# Fitting an antibody to a Micrococcales acyltransferase

The surface this antibody covers is made of loops and short strands, with acidic side chains lying among arginines and a few nonpolar residues. It belongs to an acyltransferase from Micrococcales, possibly one domain of the enzyme. All structures and binding effects here come from computation rather than measurement.

Target: MERGVVVGDRSWVNYGAFIERGTTIGNGVAIGPNATICTATHEFGPEDARAGHTTKLPVTIEDGCWFGACVTVLPGVTIGRGCVIAAGALVRQDCEPNGLYAGVPARRVRDLD

Starting antibody Fv: VH: QVQLQQSGDDLVKPGASVKLSCKASGYSITSYSMDWIKQRPGQGLEWIGRIYFYDGYTYYNEIFKGKATLTVDISSSTAYIQLSSLSSEDSAVYFCARKDLSDYALDYWGQGTSVTVSS VL: DIQMTQSPASLSASVGETVTITCRTSGDSYFQLAWYQQKQGKSPQLLVYNADDLADGVPSRFSGSGSVTQYTLKISSLQPEDFGNYYCQHGKLRSATFGGGTKVEIK

Here is the predicted structure of the unmutated complex.
């Protein structure tokens, strides 16, 4: 986990997680092993150098979320409060609160209480 | 049939408040949120805020904080917007629109309520 | 804070023509973009969500596409019922932003 990542009370980040600067993690969040949370990406460049100039988009994980192992979160995503992100999911869009999200790309599978 | 039935148009005096309603029917309201959108005559669309029926939680466009207050009544399946300290800039059509919890799109819109602030 | 630049502000076209409307975002939107049609005096109606998915009942002559910061709505073979205003919208959990709109008029 990079220096300067903000982590709220009662939250834990399991072994092997890669979490870039610009990520804010709320209270009561549990992040499974080997999670990858990215805040940096690139504009498309020309054919001989596809990674163009760097852009940085913050990631926010709201309170009470639970990530399974090997979850990937792309730059600029906000994950709403009380979400469960299934193991191996690729989260490329914001997640509405109180949902179970799974798959590549992650989709809302069902509402949680 | 999904329906969002909004309250009737209002003519109000400057400095007053108005409360507009949006009654939802034909779907399970706890699986959706409700957005409110302002459109002044001849102008574009301006997002006011979002409210969830399940718990009343809200997000506001910063420019509408202090102007708009969003509430819901689950038992009547109705969302409300209260606009305070009305001025001529608040004369507009106000829409409610339903948002699917799986997408960031507004898939059904109410018919709109016209608020006119008389001078 | 995402800024949206929609262009053109207006265009004139004949029935049967193909037109393209563009939205640029100030940041990466990752397919969180929708398109709406609004006819005079009516409520907006959803055309496209997730940048390129057609909403139910929308004719296939409408298509959305996009890249990191630039998104387009294409209307192939314009019909009389397609004239009106078009808006893009970038959706976030805590906010939403509409483009300035594009008026499509009969030439």
């Amino acid at each position: 986990m990079e220096r300067g990542v903000v982590v709220g009370d009662r939250s834990w980040v399991n072994y092997g997680a890669f979490i870039e600067r610009g990520t804010t993690i709320g209270n009561g969040v549990a992040i499974g092993p080997n999670a990858t949370i990215c805040t940096a990406t690139h504009e498309f460049g020309p054919e001989d150098a596809r990674a163009g100039h760097t852009t940085k988009l913050p990631v926010t994980i709201e309170d009470g979320c639970w990530f399974g192992a090997c979850v990937t979160v792309l730059p600029g995503v906000t994950i709403g409060r009380g979400c469960v992100i299934a193991a191996g999911a690729l989260v490329r869009q914001d997640c509405e609160p109180n949902g179970l999200y799974a798959g590549v790309p992650a989709r809302r599978v069902r509402d949680l209480d | 049939q999904v329906q969002l039935q909004q309250s009737g148009d209002d003519l109000v005096k400057p400095g007053a408040s108005v409360k507009l309603s949006c009654k939802a029917s034909g779907y399970s309201i706890t699986s959706y949120s409700m957005d409110w959108i302002k459109q002044r005559p001849g102008q574009g669309l301006e997002w006011i805020g979002r409210i969830y029926f399940y718990d009343g939680y809200t997000y506001y466009n910063e420019i509408f904080k202090g102007k708009a207050t969003l509430t819901v009544d689950i038992s009547s399946s109705t969302a409300y917007i209260q606009l305070s300290s009305l001025s001529s800039e608040d004369s507009a059509v106000y829409f409610c629109a339903r948002k699917d919890l799986s997408d960031y799109a507004l898939d059904y819109w109410g018919q709109g309520t016209s608020v006119t602030v008389s001078s | 804070d995402i800024q949206m630049t929609q262009s053109p502000a207006s265009l004139s076209a004949s029935v049967g023509e193909t037109v393209t409307i563009t939205c640029r975002t100030s940041g990466d939107s990752y397919f969180q973009l929708a398109w709406y049609q609004q006819k005079q005096g009516k409520s907006p109606q959803l055309l496209v969500y997730n940048a390129d998915d057609l909403a139910d009942g929308v004719p296939s002559r409408f298509s959305g596409s996009g890249s990191v910061t630039q998104y387009t709505l294409k209307i192939s073979s314009l019909q009389p019922e397609d004239f009106g205003n078009y808006y893009c919208q970038h959706g976030k959990l805590r906010s939403a932003t509409f483009g300035g709109g594009t008026k499509v008029e009969i030439k």

Numbering runs sequentially along each chain. Antibody residues are marked heavy or light, and all others are the target's. Each round mutates the parent, the best design so far.

## Round 1

Heavy Y59 hydrogen-bonds to E62, light Y30 rests against L74 and P75, and light R94 forms a salt bridge with E62. What are Y to V at heavy position 59, Y to R at light 30 and R to K at light 94 likely to do to binding?

Prediction: Likely diminish it greatly, so the parent stays. No reliable pose emerges. Valine cannot replace tyrosine's hydrogen bond, and arginine may suit the nonpolar patch poorly.

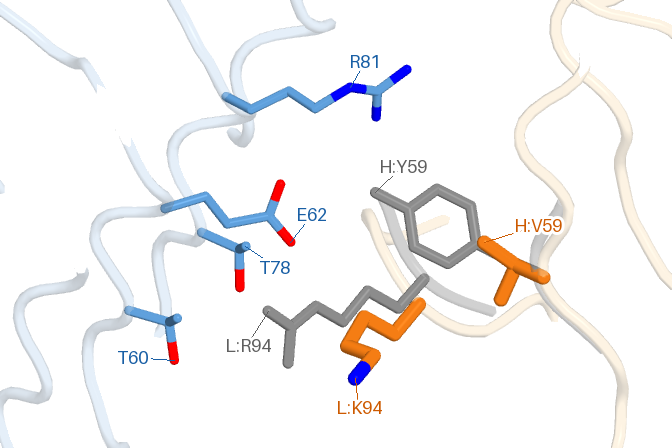
Light R to K at 94 and heavy Y to V at 59, overlaid on the parent's pose near E62 and R81, with old side chains gray, new ones orange and target residues blue. Here and below, any dashes link polar atoms that lie close in one sampled model; a bond that most other predictions lack is treated as absent in the text.

## Round 2

Heavy L101 lies against E96 and R108, while heavy S102 grazes R108. Do L to F at heavy position 101 and S to D at heavy 102 disrupt association?

Prediction: Yes, association is disrupted, and the parent remains. The variant's placement is uncertain, leaving no contacts to explain why.

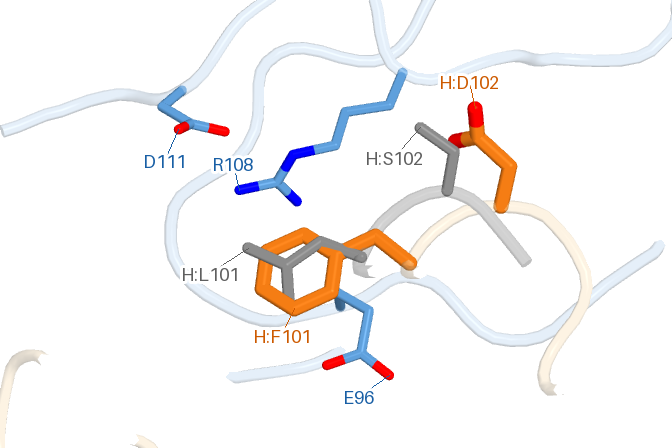
Heavy L to F at 101 and S to D at 102, with E96, R108 and D111.

## Round 3

Heavy Y57 leans on R81, and heavy L101 on E96 and R108. Light F31 touches R92, and its backbone hydrogen-bonds to Q93. Would you expect Y to S at heavy position 57, L to F at heavy 101 and F to P at light 31 to loosen the antibody's hold?

Prediction: No, they tighten it, and this becomes the parent. Heavy F101 keeps leucine's partners, light P31 meets R92 and Q93, and heavy S57 makes no lasting contact. Heavy D55 loses its salt bridge to R81 while heavy D103 gains one to R107, perhaps a profitable exchange.

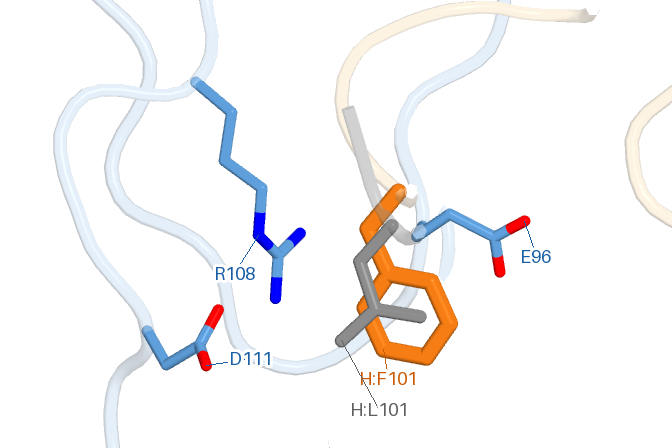
Heavy L to F at 101, with E96, R108 and D111.

## Round 4

Light P31 contacts R92 and Q93. Light L93 nestles against T78, D94 and E96, its backbone hydrogen-bonding to D94. What are P to L at light position 31 and L to I at light 93 likely to do to binding?

Prediction: Likely diminish it sharply, so both are dropped. The complex cannot be modelled with confidence. Isoleucine branches nearer the backbone and might crowd that hydrogen bond.

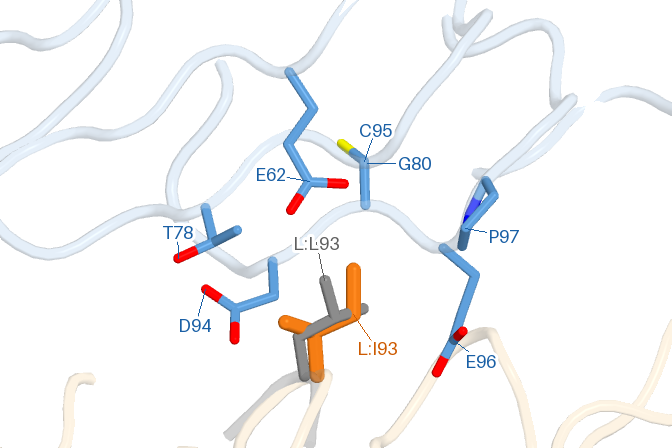
Light L to I at 93, with T78, D94 and E96.

## Round 5

Heavy S102 brushes Q93 and R108, and light P31 sits against R92 and Q93. Do S to D at heavy position 102 and P to F at light 31 disrupt association?

Prediction: No, association is promoted, and both carry forward. Light F31 keeps the same partners. Heavy D102 meets R107 and hydrogen-bonds to the R108 backbone, while its own backbone bonds to Q93. An acid plausibly suits these arginines.

This design differs from round 2's only by heavy S57, so that serine matters in this combination, though the contacts do not show why.

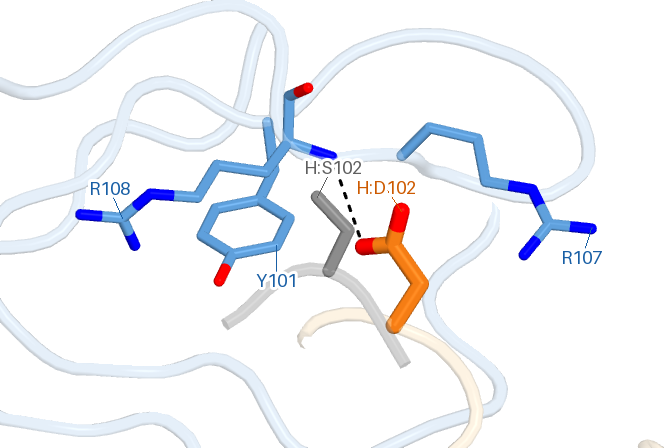
Heavy S to D at 102, with Y101, R107 and R108.

## Round 6

Heavy F101 contacts E96 and R108, and heavy Y104 lies across D94 and E96, hydrogen-bonding to the latter. Light K92 pairs with D94 and bonds to the G76 backbone. Would you expect F to K at heavy position 101, Y to R at heavy 104 and K to N at light 92 to loosen the hold?

Prediction: Yes, it loosens greatly, and the parent stands. No dependable pose results. New positive charges near the acids may not repay the loss of two rings and a salt bridge.

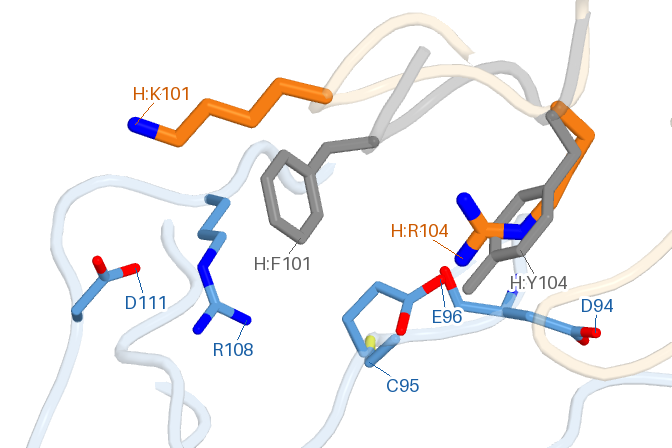
Heavy F to K at 101 and Y to R at 104, overlaid on the parent's pose near D94, E96 and R108.

## Round 7

Light S29 hydrogen-bonds to the R92 backbone, and light N50 to Q93. Light Q32 touches Q93 and bonds to both backbone and side chain of D94. What are S to T at light position 29, Q to L at light 32 and N to L at light 50 likely to do to binding?

Prediction: Likely diminish it substantially, so none is kept. The antibody shifts. Light T29 loses steady contact, light L32 retains only Q93, and light L50 skims R92 and R107. Leucine side chains cannot hydrogen-bond, which probably contributes.

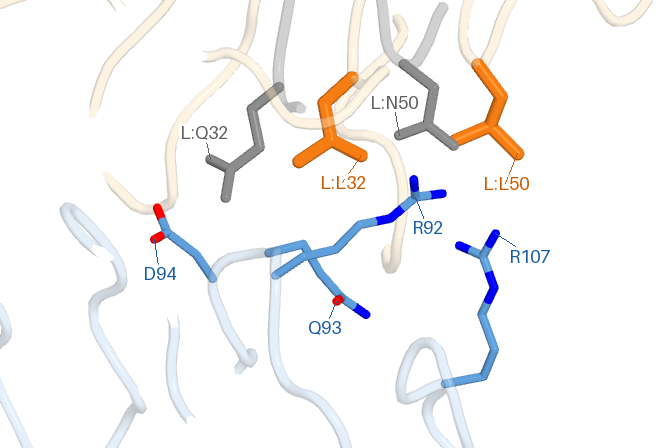
Light Q to L at 32 and N to L at 50, with R92, Q93 and D94.

## Round 8

Heavy D102 engages Q93, R107 and R108, light S29 bonds to R92, and light Q32 holds Q93 and D94. Do D to E at heavy position 102, S to L at light 29 and Q to H at light 32 disrupt association?

Prediction: Yes, severely, and the parent is retained. The binding geometry is unresolved. Glutamate preserves charge but adds length, so reach may matter, though either light mutation could be responsible.

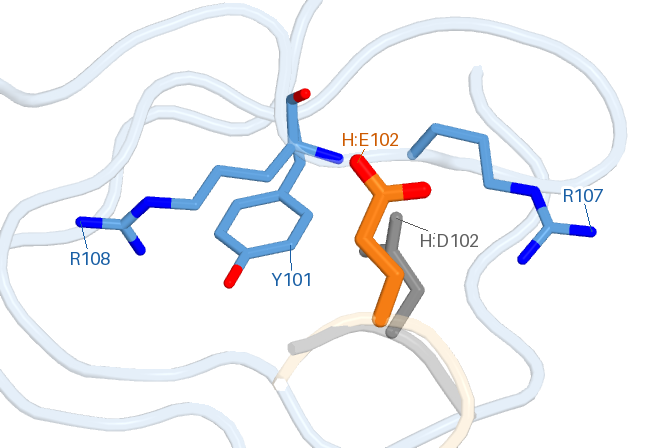
Heavy D to E at 102, overlaid on the parent's pose near R107 and R108.

## Round 9

Heavy D102 again starts against Q93, R107 and R108, light S29 against R92, and light F31 against R92 and Q93. Would you expect D to T at heavy position 102, S to L at light 29 and F to Y at light 31 to loosen the hold?

Prediction: Yes, it loosens greatly, so the parent continues. No trustworthy arrangement appears. As in round 8, both heavy D102 and light S29 are gone, so their effects cannot be separated.

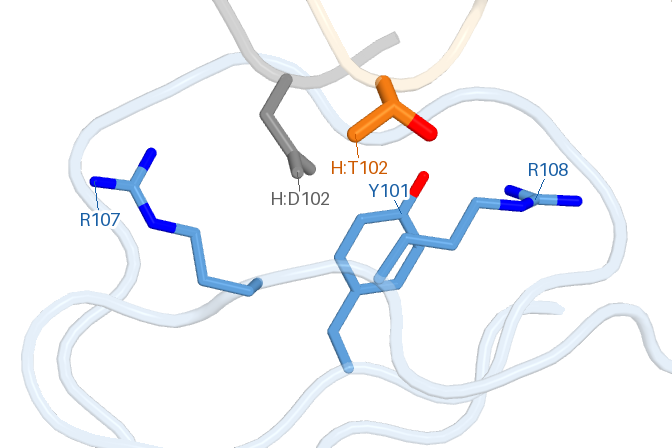
Heavy D to T at 102, with Y101, R107 and R108.

## Round 10

Heavy F101 and Y104 both touch E96, also reaching R108 and D94 respectively. Light R94 pairs with E62 but lies near the similarly charged R81. What are F to L at heavy position 101, Y to G at heavy 104 and R to L at light 94 likely to do to binding?

Prediction: Likely diminish it steeply, and all are discarded. The pose is unclear. Leucine at heavy 101 served in the starting design, so the missing tyrosine and salt bridge seem likelier causes.

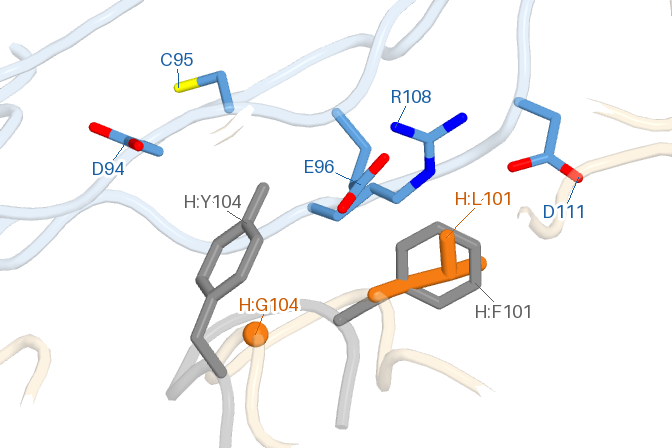
Heavy F to L at 101 and Y to G at 104, with D94, E96 and R108.

## Round 11

Heavy Y52 touches and hydrogen-bonds to E96, light N50 bonds to Q93, and light R94 pairs with E62. Do Y to L at heavy position 52, N to W at light 50 and R to N at light 94 disrupt association?

Prediction: Yes, badly, leaving the parent in place. No convincing complex forms. Three polar interactions are disturbed together, and tryptophan may be too bulky beside Q93.

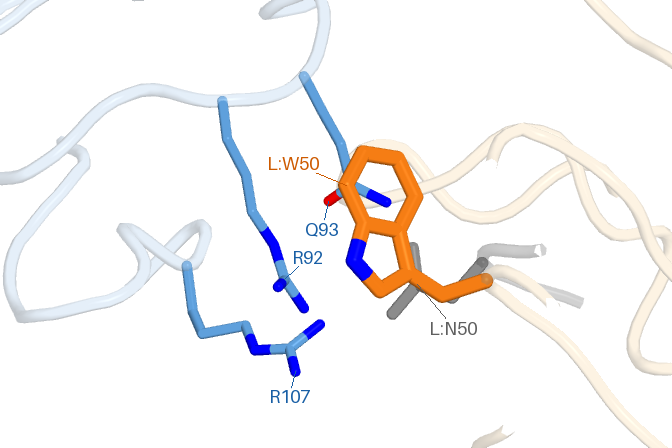
Light N to W at 50, with R92, Q93 and R107.

## Round 12

Heavy D102 contacts Q93, R107 and R108, while heavy Y104 covers D94 and E96. Would you expect D to L at heavy position 102 and Y to S at heavy 104 to loosen the hold?

Prediction: Yes, it loosens drastically, and neither is adopted. The antibody finds no well-defined position. Leucine lacks aspartate's hydrogen-bonding ability, and serine is probably too short to replace tyrosine.

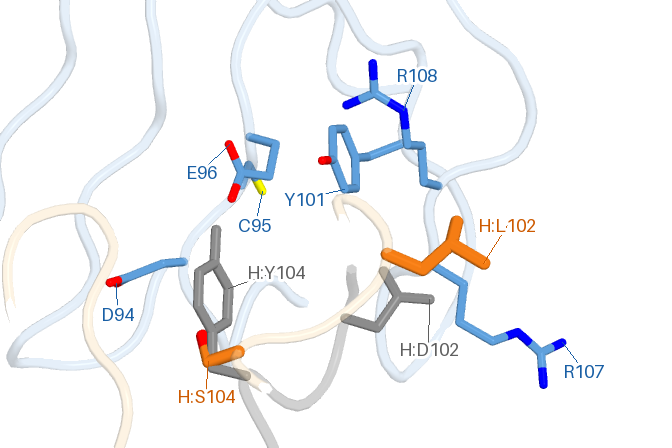
Heavy D to L at 102 and Y to S at 104, with D94, E96, R107 and R108.

## Round 13

Heavy Y52 hydrogen-bonds to E96, heavy F101 rests on E96 and R108, and light D28 meets G76 with a hydrogen bond between backbones. What are Y to K at heavy position 52, F to H at heavy 101 and D to S at light 28 likely to do to binding?

Prediction: Likely enhance it, making this the parent. Heavy K52 forms a salt bridge with E96, and heavy H101 keeps the ring's contacts while adding a hydrogen bond to R108. Light S28 only grazes L57, but light S67 gains a bond to the F44 backbone. The added polar pairings may explain the gain, though no mutation is tested alone.

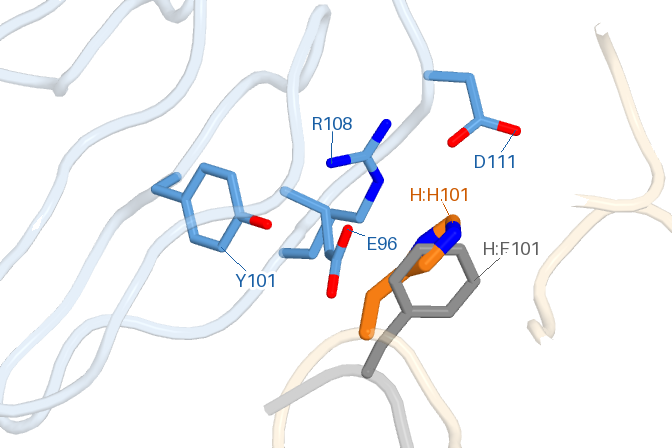
Heavy F to H at 101, with E96, R108 and D111.

## Round 14

Light G27 and S28 lightly touch L57, and light R94 pairs with E62. Do G to D at light position 27, S to R at light 28 and R to G at light 94 disrupt association?

Prediction: Yes, association is disrupted, so the parent holds. Light D27 still only grazes L57, while light R28 settles against it. Light G94 leaves E62, and heavy K52 loses E96. Two lost salt bridges probably outweigh the added packing.

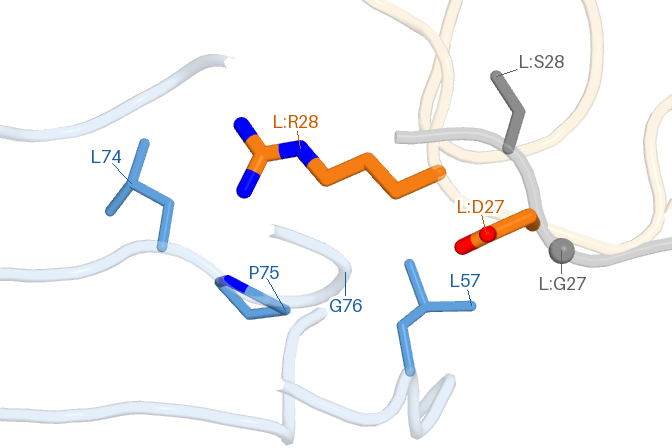
Light S to R at 28 and G to D at 27, with L57, P75 and G76.

## Round 15

Heavy H101 contacts E96 and bonds to R108, heavy D103 pairs with R107, and light L93 fits against T78, D94 and E96. Would you expect H to W at heavy position 101, D to Y at heavy 103 and L to S at light 93 to loosen the hold?

Prediction: Yes, it loosens greatly, and the parent stays. No credible pose remains. Losing a salt bridge and leucine's packing could explain this, as could tryptophan's bulk.

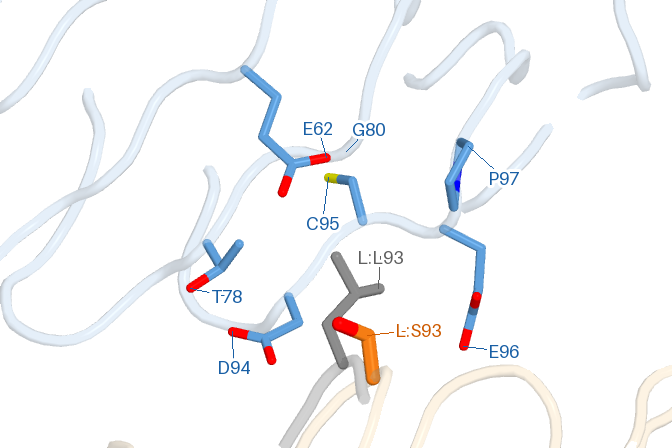
Light L to S at 93, with T78, D94 and E96.

## The best design

Round 13's design is best, with far better predicted binding than the start and a moderately confident interface. It differs from the start at heavy K52, S57, H101 and D102 and light S28.

Final antibody: VH: QVQLQQSGDDLVKPGASVKLSCKASGYSITSYSMDWIKQRPGQGLEWIGRIKFYDGSTYYNEIFKGKATLTVDISSSTAYIQLSSLSSEDSAVYFCARKDHDDYALDYWGQGTSVTVSS VL: DIQMTQSPASLSASVGETVTITCRTSGSSYFQLAWYQQKQGKSPQLLVYNADDLADGVPSRFSGSGSVTQYTLKISSLQPEDFGNYYCQHGKLRSATFGGGTKVEIK

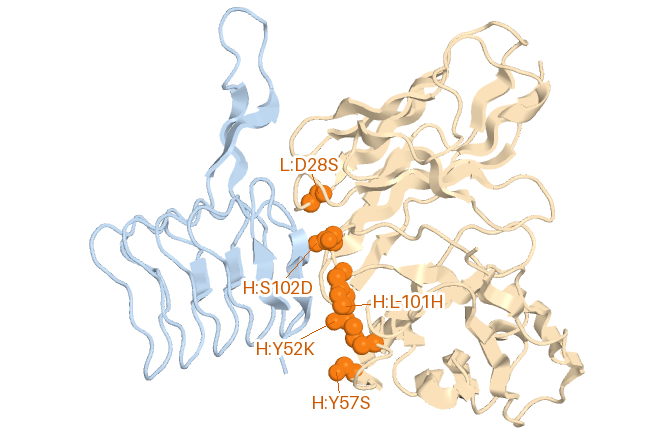
The final complex, with the target pale blue, the antibody pale orange and changed side chains as orange spheres.

## What the predictions favor

The modelled interface centers on Q93, D94 and E96. The predictions favor lysines facing the acids, with heavy K52 and K99 at E96 and light K92 at D94. Heavy Y104 and light L93 supply packing, while the amides of light Q32 and N50 hydrogen-bond to D94 and Q93.

Toward R107 and R108, they favor aspartates at heavy 102 and 103 and a compact polar ring at heavy 101, alongside serine at heavy 57. At the edges, light R94 pairs with E62, light F31 covers R92, and light framework positions 67 to 69 hydrogen-bond around E43.

They discourage replacing these polar partners with nonpolar side chains, or changing heavy Y104, light L93 or light R94. These mutations all come in groups, so each warning is an inference.